Researcher: The target is the BTB domain of human KCTD19: IKVYVGSHWYATTLQTLLKYPELLSNPQRVYWITYGQTLLIHGDGQMFRHILNFLRLGKLFLPSEFKEWPLFCQEVEEYHIPSLSEAL

The starting nanobody, numbered sequentially, is: EVQLLESGGGEVQPGGSLRLSCAASGFTDSINLESWYRQAPGKQREWVSTIDDDGNTDYAESVKGRFTISRDNAKNTLYLQMSSLRAEDTAVYYCAKLGLVRISPNLGYLELYWGQGTLVTVKP

In silico complex, binder last:
């Protein structure tokens, strides 16, 4: 499926997202578009790439000089994924 | 009304086996992705296994080789066969099924429907 977040496109599977199902339990932020099998998410598209990697790997891997930490933490809190919040 | 009913939980000795069942009813529009999760006391709920629309299966590393997910579409029933059970497998097990809630023909949201849970206790 495709995931569209803040003008960014990502490719993933529903199986990957279901490992952390709290992402889909956010109806104010997450929508489904049947044509094109697209998950539409309201959020920061650049920050989402790190979140998607967490969903794939179960771990956060951030660049060693990650300077957007406050913005990332703010985005993480909006997704309400307990395992992700603990990995900070 | 959408319902998921788990059964098959109980007490077993270490190394024992159990088969959990999850009967689904009331689904009219779904993605046909079904999963098992579990929650041990004092811990966060964790993903155990998923079976997709094509029958592809995936498992958490902690249960690979010991648990098997399967589905009987004729009975609308999801199964989890648990073998070689350990004390750390003690938890309430939940089944979940992914549904689609439509706002319009092309727009909606995905909703994960949950059962009430069935307790599995592995006694020392």
């Amino acid at each position: 499926i495709k995931v569209y977040v803040g003008s960014h496109w990502y490719a993933t599977t529903l199986q990957t997202l279901l490992k952390y199902p709290e992402l889909l339990s956010n109806p104010q932020r997450v929508y489904w578009i049947t044509y094109g099998q697209t998950l539409l998410i309201h959020g920061d598209g650049q920050m989402f790439r790190h979140i998607l990697n967490f969903l794939r790997l179960g771990k956060l891997f951030l660049p060693s000089e990650f300077k957007e930490w406050p913005l990332f933490c703010q985005e993480v809190e909006e997704y309400h994924i307990p395992s992700l919040s603990e990995a900070l | 009304e959408v319902q998921l009913l788990e059964s098959g939980g109980g007490e077993v000795q270490p190394g024992g086996s159990l088969r959990l069942s999850c009967a689904a009813s009331g689904f009219t529009d779904s993605i046909n992705l079904e999963s098992w999760y579990r929650q041990a006391p004092g811990k966060q709920r964790e993903w155990v296994s998923t079976i997709d629309d094509d029958g592809n299966t995936d498992y958490a590393e902690s249960v690979k080789g010991r648990f098997t997910i399967s589905r009987d579409n004729a009975k609308n029933t999801l199964y989890l066969q648990m073998s070689s059970l350990r004390a750390e497998d003690t938890a309430v097990y939940y089944c979940a099924k992914l549904g689609l809630v439509r706002i319009s023909p092309n727009l909606g949201y995905l909703e994960l429907y949950w059962g009430q849970g069935t307790l599995v206790t592995v006694k020392p």

Modeller: All structures and binding outcomes here are computed predictions, not measurements.

Researcher: Do the binder swaps serine 35 to isoleucine and threonine 50 to tyrosine tend to improve or spoil binding?

Modeller: They tend to improve predicted binding, and both are kept. The small polar originals, in CDR1 and CDR2, only graze the target. Both replacements rest against its helical Leu18, and Tyr50 also reaches its Leu14, so the pair probably buries more hydrophobic surface.

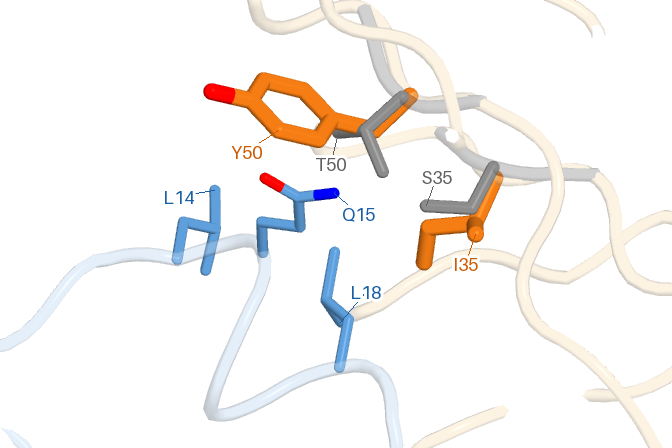
Threonine 50 to tyrosine and serine 35 to isoleucine, with old side chains in gray overlaid on the new pose, new ones in orange, and target Leu14, Gln15 and Leu18 in blue. Dashes in these pictures mark polar contacts in a single prediction; the text follows the consensus of the predictions, so the two can differ.

Researcher: Glycine 108 to phenylalanine with leucine 112 to methionine would impair recognition. True?

Modeller: Not true; predicted recognition stays steady, so neither is kept. In CDR3, Phe108 retains the backbone hydrogen bond to target Trp32 and adds packing there, while Met112 still meets target Pro21. Extra contact need not help.

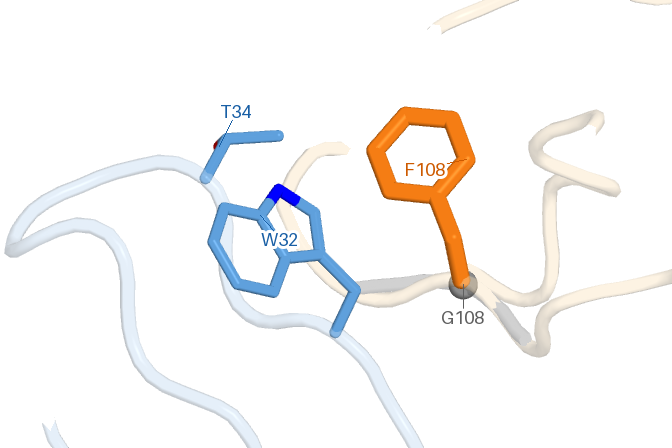
Glycine 108 to phenylalanine, beside target Trp32 and Thr34.

Researcher: What do isoleucine 31 to leucine and isoleucine 103 to leucine do?

Modeller: Nothing notable; modelled binding holds, and both are dropped. Position 31 in CDR1 hardly touches the target anyway, and the lost contact between CDR3 position 103 and target Tyr31 seems dispensable.

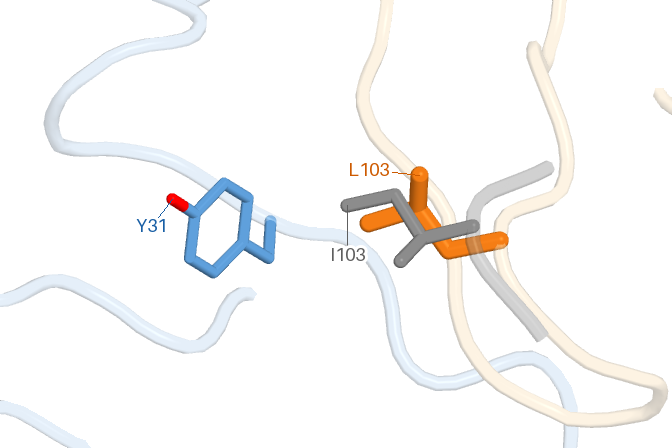
Isoleucine 103 to leucine, near target Tyr31.

Researcher: How does isoleucine 31 to tryptophan with leucine 100 to tyrosine fare against the best design so far?

Modeller: About equally in the prediction, so neither stays. Binder Trp31 finds no stable partner, and Tyr100 in CDR3 leans on target Trp32 as leucine does.

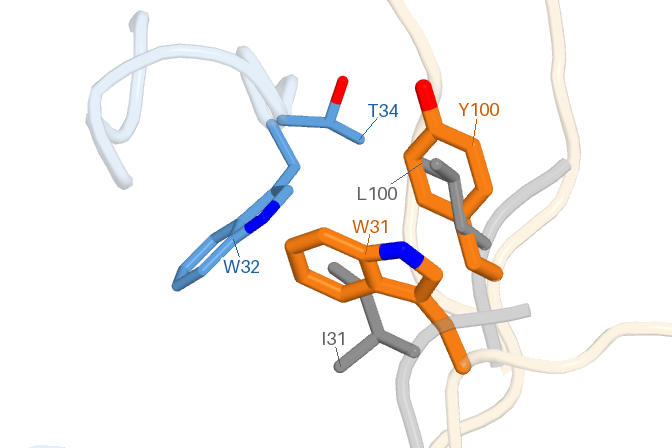
Leucine 100 to tyrosine and isoleucine 31 to tryptophan, with target Trp32 and Thr34.

Researcher: Could leucine 100 to proline and leucine 112 to isoleucine boost affinity?

Modeller: No, they are expected to reduce it, and are discarded. Pro100 nearly loses target Trp32, and position 112 shifts from target Pro21 to Ser25. Either loss of nonpolar packing could be responsible.

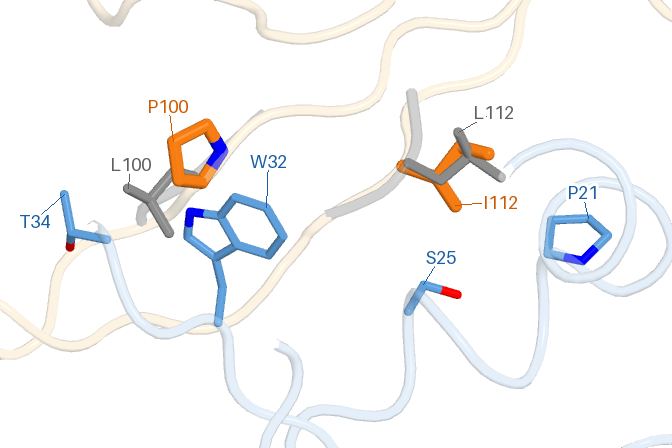
Leucine 112 to isoleucine and leucine 100 to proline, with target Pro21, Ser25 and Trp32.

Researcher: Do tyrosine 50 to glycine and arginine 102 to threonine improve or spoil binding?

Modeller: Neither, by prediction, so the design stands. Gly50 gives up target Leu14 and Leu18, perhaps offset by binder Leu33 and Asp52 settling against target Gln15. Position 102 in CDR3 loses only a glancing contact.

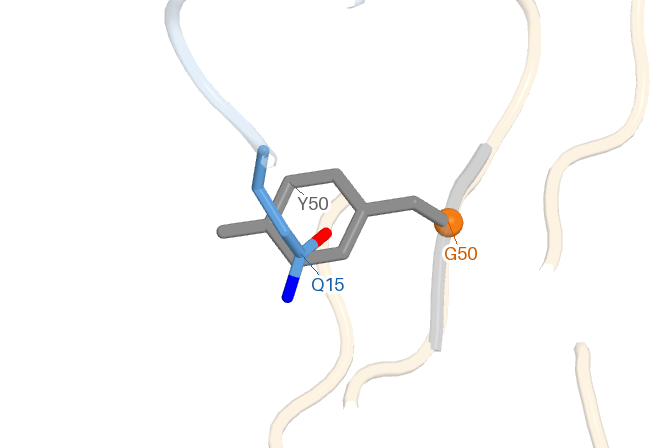
Tyrosine 50 to glycine near target Gln15, with the old binder overlaid on the new pose.

Researcher: Tyrosine 50 to threonine with asparagine 106 to threonine would impair recognition. True?

Modeller: True, predicted recognition suffers, and both are dropped. Thr50 trades the target's leucines for its Gln15. Thr106 in CDR3 keeps backbone pairing with target Thr34 but loses the neighbouring Tyr35. This trial cannot separate the two effects.

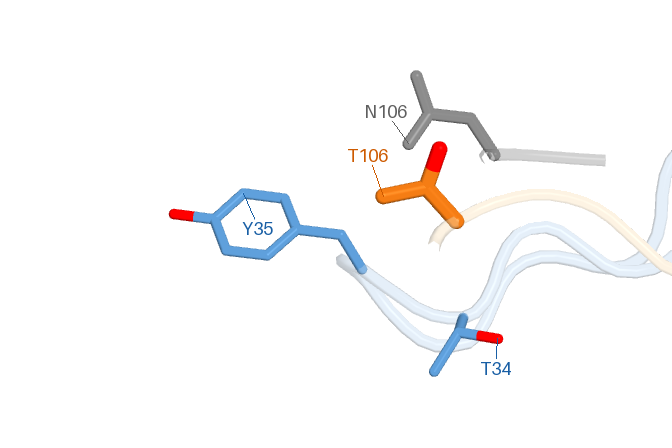
Asparagine 106 to threonine, beside target Thr34 and Tyr35.

Researcher: What do tyrosine 50 to asparagine and asparagine 106 to aspartate do?

Modeller: Computed binding holds steady, and neither is adopted. Asn50 still reaches target Leu18. Asp106, shaped much like asparagine, preserves backbone pairing with target Thr34 and contact with its Tyr35.

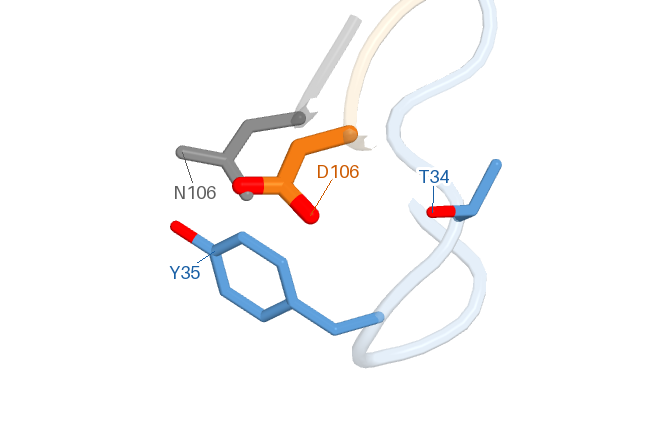
Asparagine 106 to aspartate, beside target Thr34 and Tyr35.

Researcher: How does isoleucine 35 to phenylalanine with tyrosine 50 to isoleucine fare?

Modeller: Worse in the prediction, so neither stays. Phe35 still touches target Leu18, but binder positions 33, 47 and 50 all lose it, suggesting a poorer fit around that leucine.

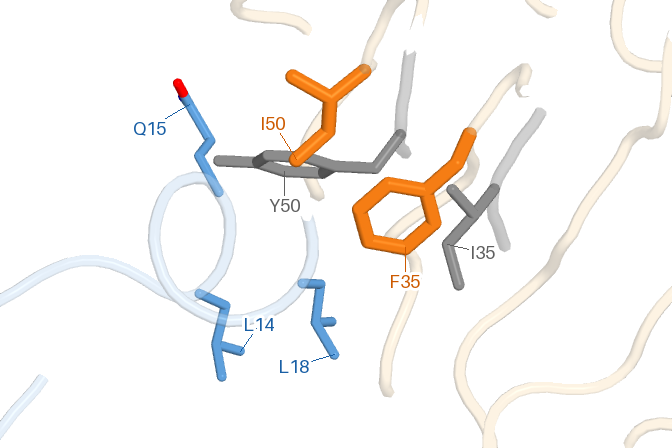
Tyrosine 50 to isoleucine and isoleucine 35 to phenylalanine, with target Leu14, Gln15 and Leu18.

Researcher: Could tyrosine 109 to threonine and leucine 112 to tryptophan boost affinity?

Modeller: Yes, predicted affinity rises, and both CDR3 swaps carry forward. Trp112 keeps target Pro21, extends to its Leu18 and hydrogen-bonds to the Pro21 backbone, which a leucine side chain cannot do. Thr109 holds target Pro27 and adds its Tyr31, so either swap may contribute.

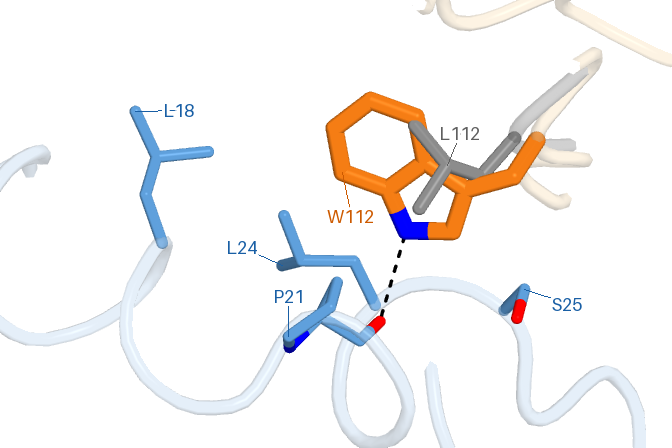
Leucine 112 to tryptophan, among target Leu18, Pro21, Leu24 and Ser25.

Researcher: Do leucine 98 to tryptophan and leucine 100 to glutamate improve or spoil binding?

Modeller: They spoil predicted binding badly and are discarded. In CDR3, Trp98 presses against target Leu24 and Glu100 hydrogen-bonds to target Thr34, yet binder Ile31, Ile35 and Leu110 lose packing. Crowding, or a charge against target Trp32, may be the cost.

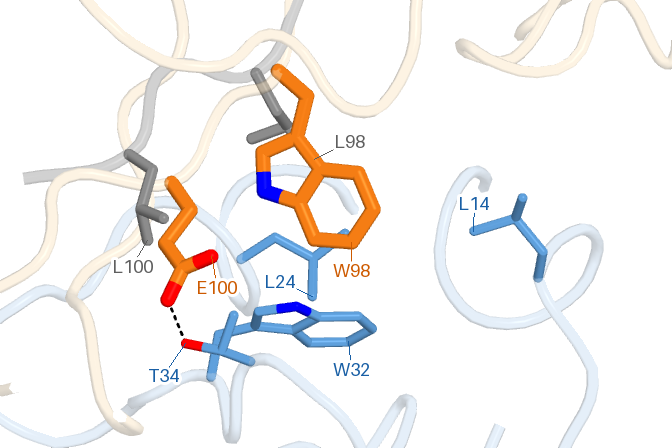
Leucine 100 to glutamate and leucine 98 to tryptophan, with target Leu24, Trp32 and Thr34.

Researcher: Threonine 109 to arginine with leucine 110 to phenylalanine would impair recognition. True?

Modeller: Not true; modelled recognition improves, and both are kept. Phe110 in CDR3 spans target Leu24 and Trp32 and also reaches its Leu39, plausibly filling that hydrophobic patch better. Arg109 retains target Pro27, while binder Tyr50 and Arg102 gain hydrogen bonds to target Gln15 and Thr34 respectively.

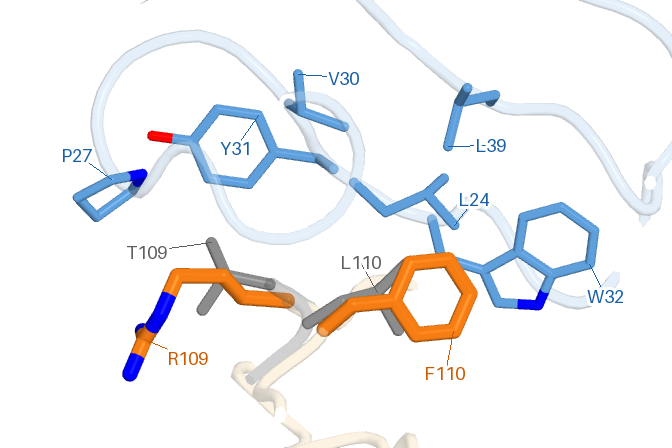
Leucine 110 to phenylalanine and threonine 109 to arginine, with target Leu24, Pro27, Trp32 and Leu39.

Researcher: What do leucine 33 to phenylalanine and asparagine 106 to serine do?

Modeller: They weaken predicted binding and are dropped. Phe33 in CDR1 loses target Leu18, and the shorter Ser106 lacks asparagine's side-chain hydrogen bonds to the backbone of target Thr34 and Tyr35.

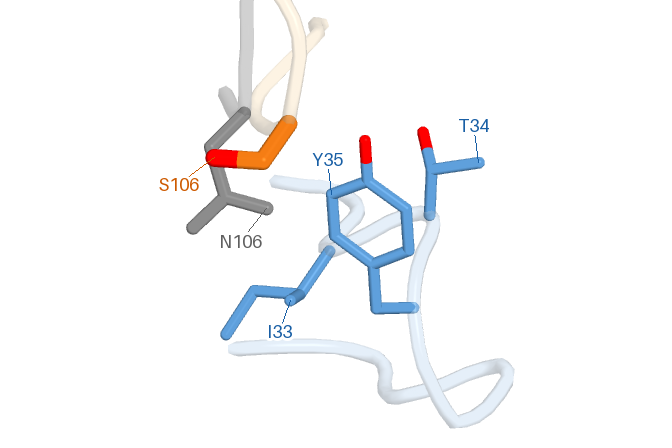
Asparagine 106 to serine, beside target Ile33, Thr34 and Tyr35.

Researcher: How does aspartate 58 to leucine with arginine 109 to methionine fare?

Modeller: Far worse in the prediction, so neither stays. Leu58 in CDR2 touches target Gln15 but cannot make aspartate's hydrogen bond to it. Met109 keeps target Pro27 and adds its Tyr31. These contacts hardly explain so large a drop.

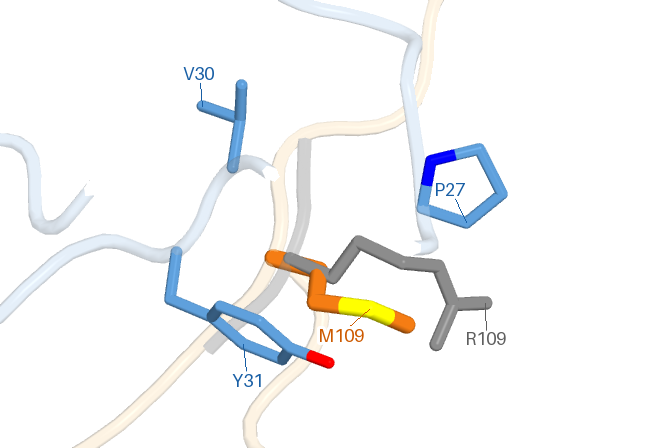
Arginine 109 to methionine, near target Pro27, Val30 and Tyr31.

Researcher: Could tyrosine 50 to threonine and phenylalanine 110 to leucine boost affinity?

Modeller: No, computed affinity falls sharply, so both rings stay. Thr50 loses target Leu14 and the bond to its Gln15, while Leu110 falls short of target Leu39. Hydrogen bonds elsewhere also vanish, suggesting wider loosening.

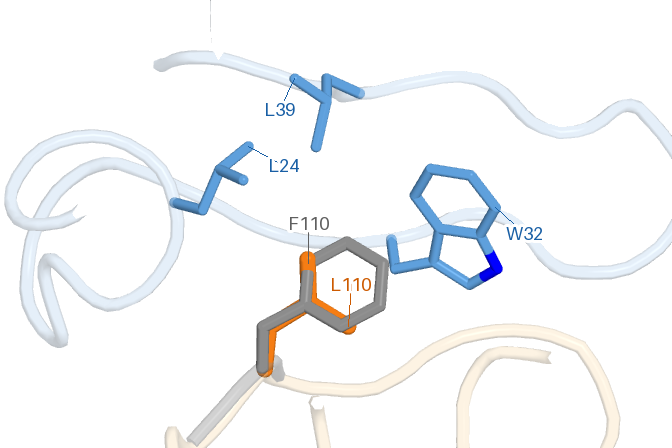
Phenylalanine 110 to leucine, with target Leu24, Trp32 and Leu39.

Researcher: Do leucine 33 to aspartate and tyrosine 50 to threonine improve or spoil binding?

Modeller: They spoil modelled binding and are set aside. Both positions let go of target Leu14, and Asp33 puts a charge against target Leu18, probably a poor match.

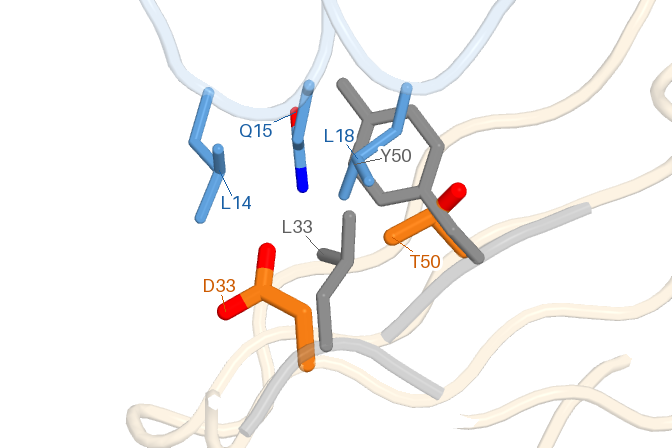
Leucine 33 to aspartate and tyrosine 50 to threonine near target Leu14, Gln15 and Leu18, with the old binder overlaid on the new pose.

Researcher: Glycine 108 to histidine with phenylalanine 110 to isoleucine would impair recognition. True?

Modeller: True, predicted recognition suffers greatly, and neither is kept. His108 adds a hydrogen bond to target Thr34, but Ile110 only skims the patch that phenylalanine covers. That lost packing is a plausible cause, though this trial does not isolate it.

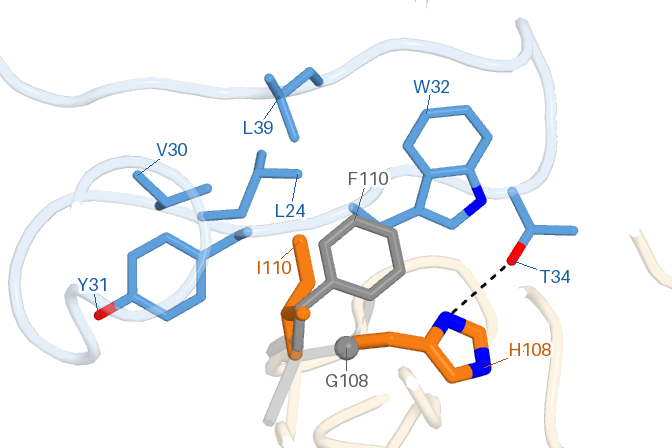
Phenylalanine 110 to isoleucine and glycine 108 to histidine, with target Leu24, Trp32, Thr34 and Leu39.

Researcher: What do isoleucine 35 to leucine and aspartate 58 to glutamate do?

Modeller: Nothing notable to predicted binding, so neither is adopted. Both conserve the chemistry: Leu35 still lies against target Leu18, and Glu58 still hydrogen-bonds to target Gln15.

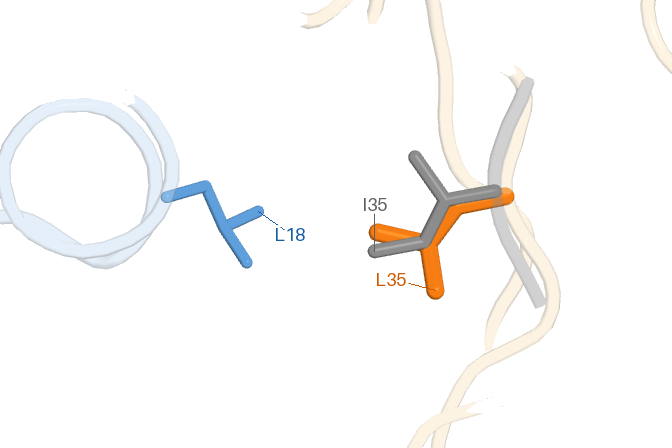
Isoleucine 35 to leucine, beside target Leu18.

Researcher: Which design is best overall?

Modeller: The one carrying Ile35, Tyr50, Arg109, Phe110 and Trp112. It is predicted to bind far better than the start, with moderate confidence in the modelled interface.

Its sequence is: EVQLLESGGGEVQPGGSLRLSCAASGFTDSINLEIWYRQAPGKQREWVSYIDDDGNTDYAESVKGRFTISRDNAKNTLYLQMSSLRAEDTAVYYCAKLGLVRISPNLGRFEWYWGQGTLVTVKP

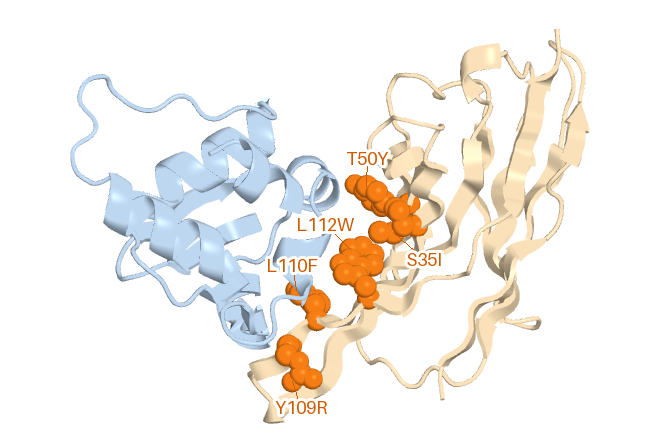
The final complex, with the target pale blue, the binder pale orange and side chains that differ from the start as orange spheres.

Researcher: What does this target want from a binder?

Modeller: The predictions favor covering two hydrophobic patches. Target Leu14, Leu18 and Pro21 suit aliphatic side chains at binder positions 33 and 35, with Tyr50, Trp112 and the framework aromatics around them. Target Leu24, Trp32 and Leu39 suit phenylalanine at binder position 110, with leucine or tyrosine at 100.

They also favor backbone pairing of binder positions 106 and 108 with target Thr34 and Trp32, asparagine or aspartate at 106, and an acidic residue at 58 facing target Gln15.

In the binder, they disfavor acidic residues at 33 or 100, proline at 100, bulky rings at 33, 35 or 98, and smaller side chains at 110. Position 50 is less clear: designs with glycine or asparagine hold level, while those with threonine or isoleucine fall. Because every swap comes paired, each single-position preference remains an inference.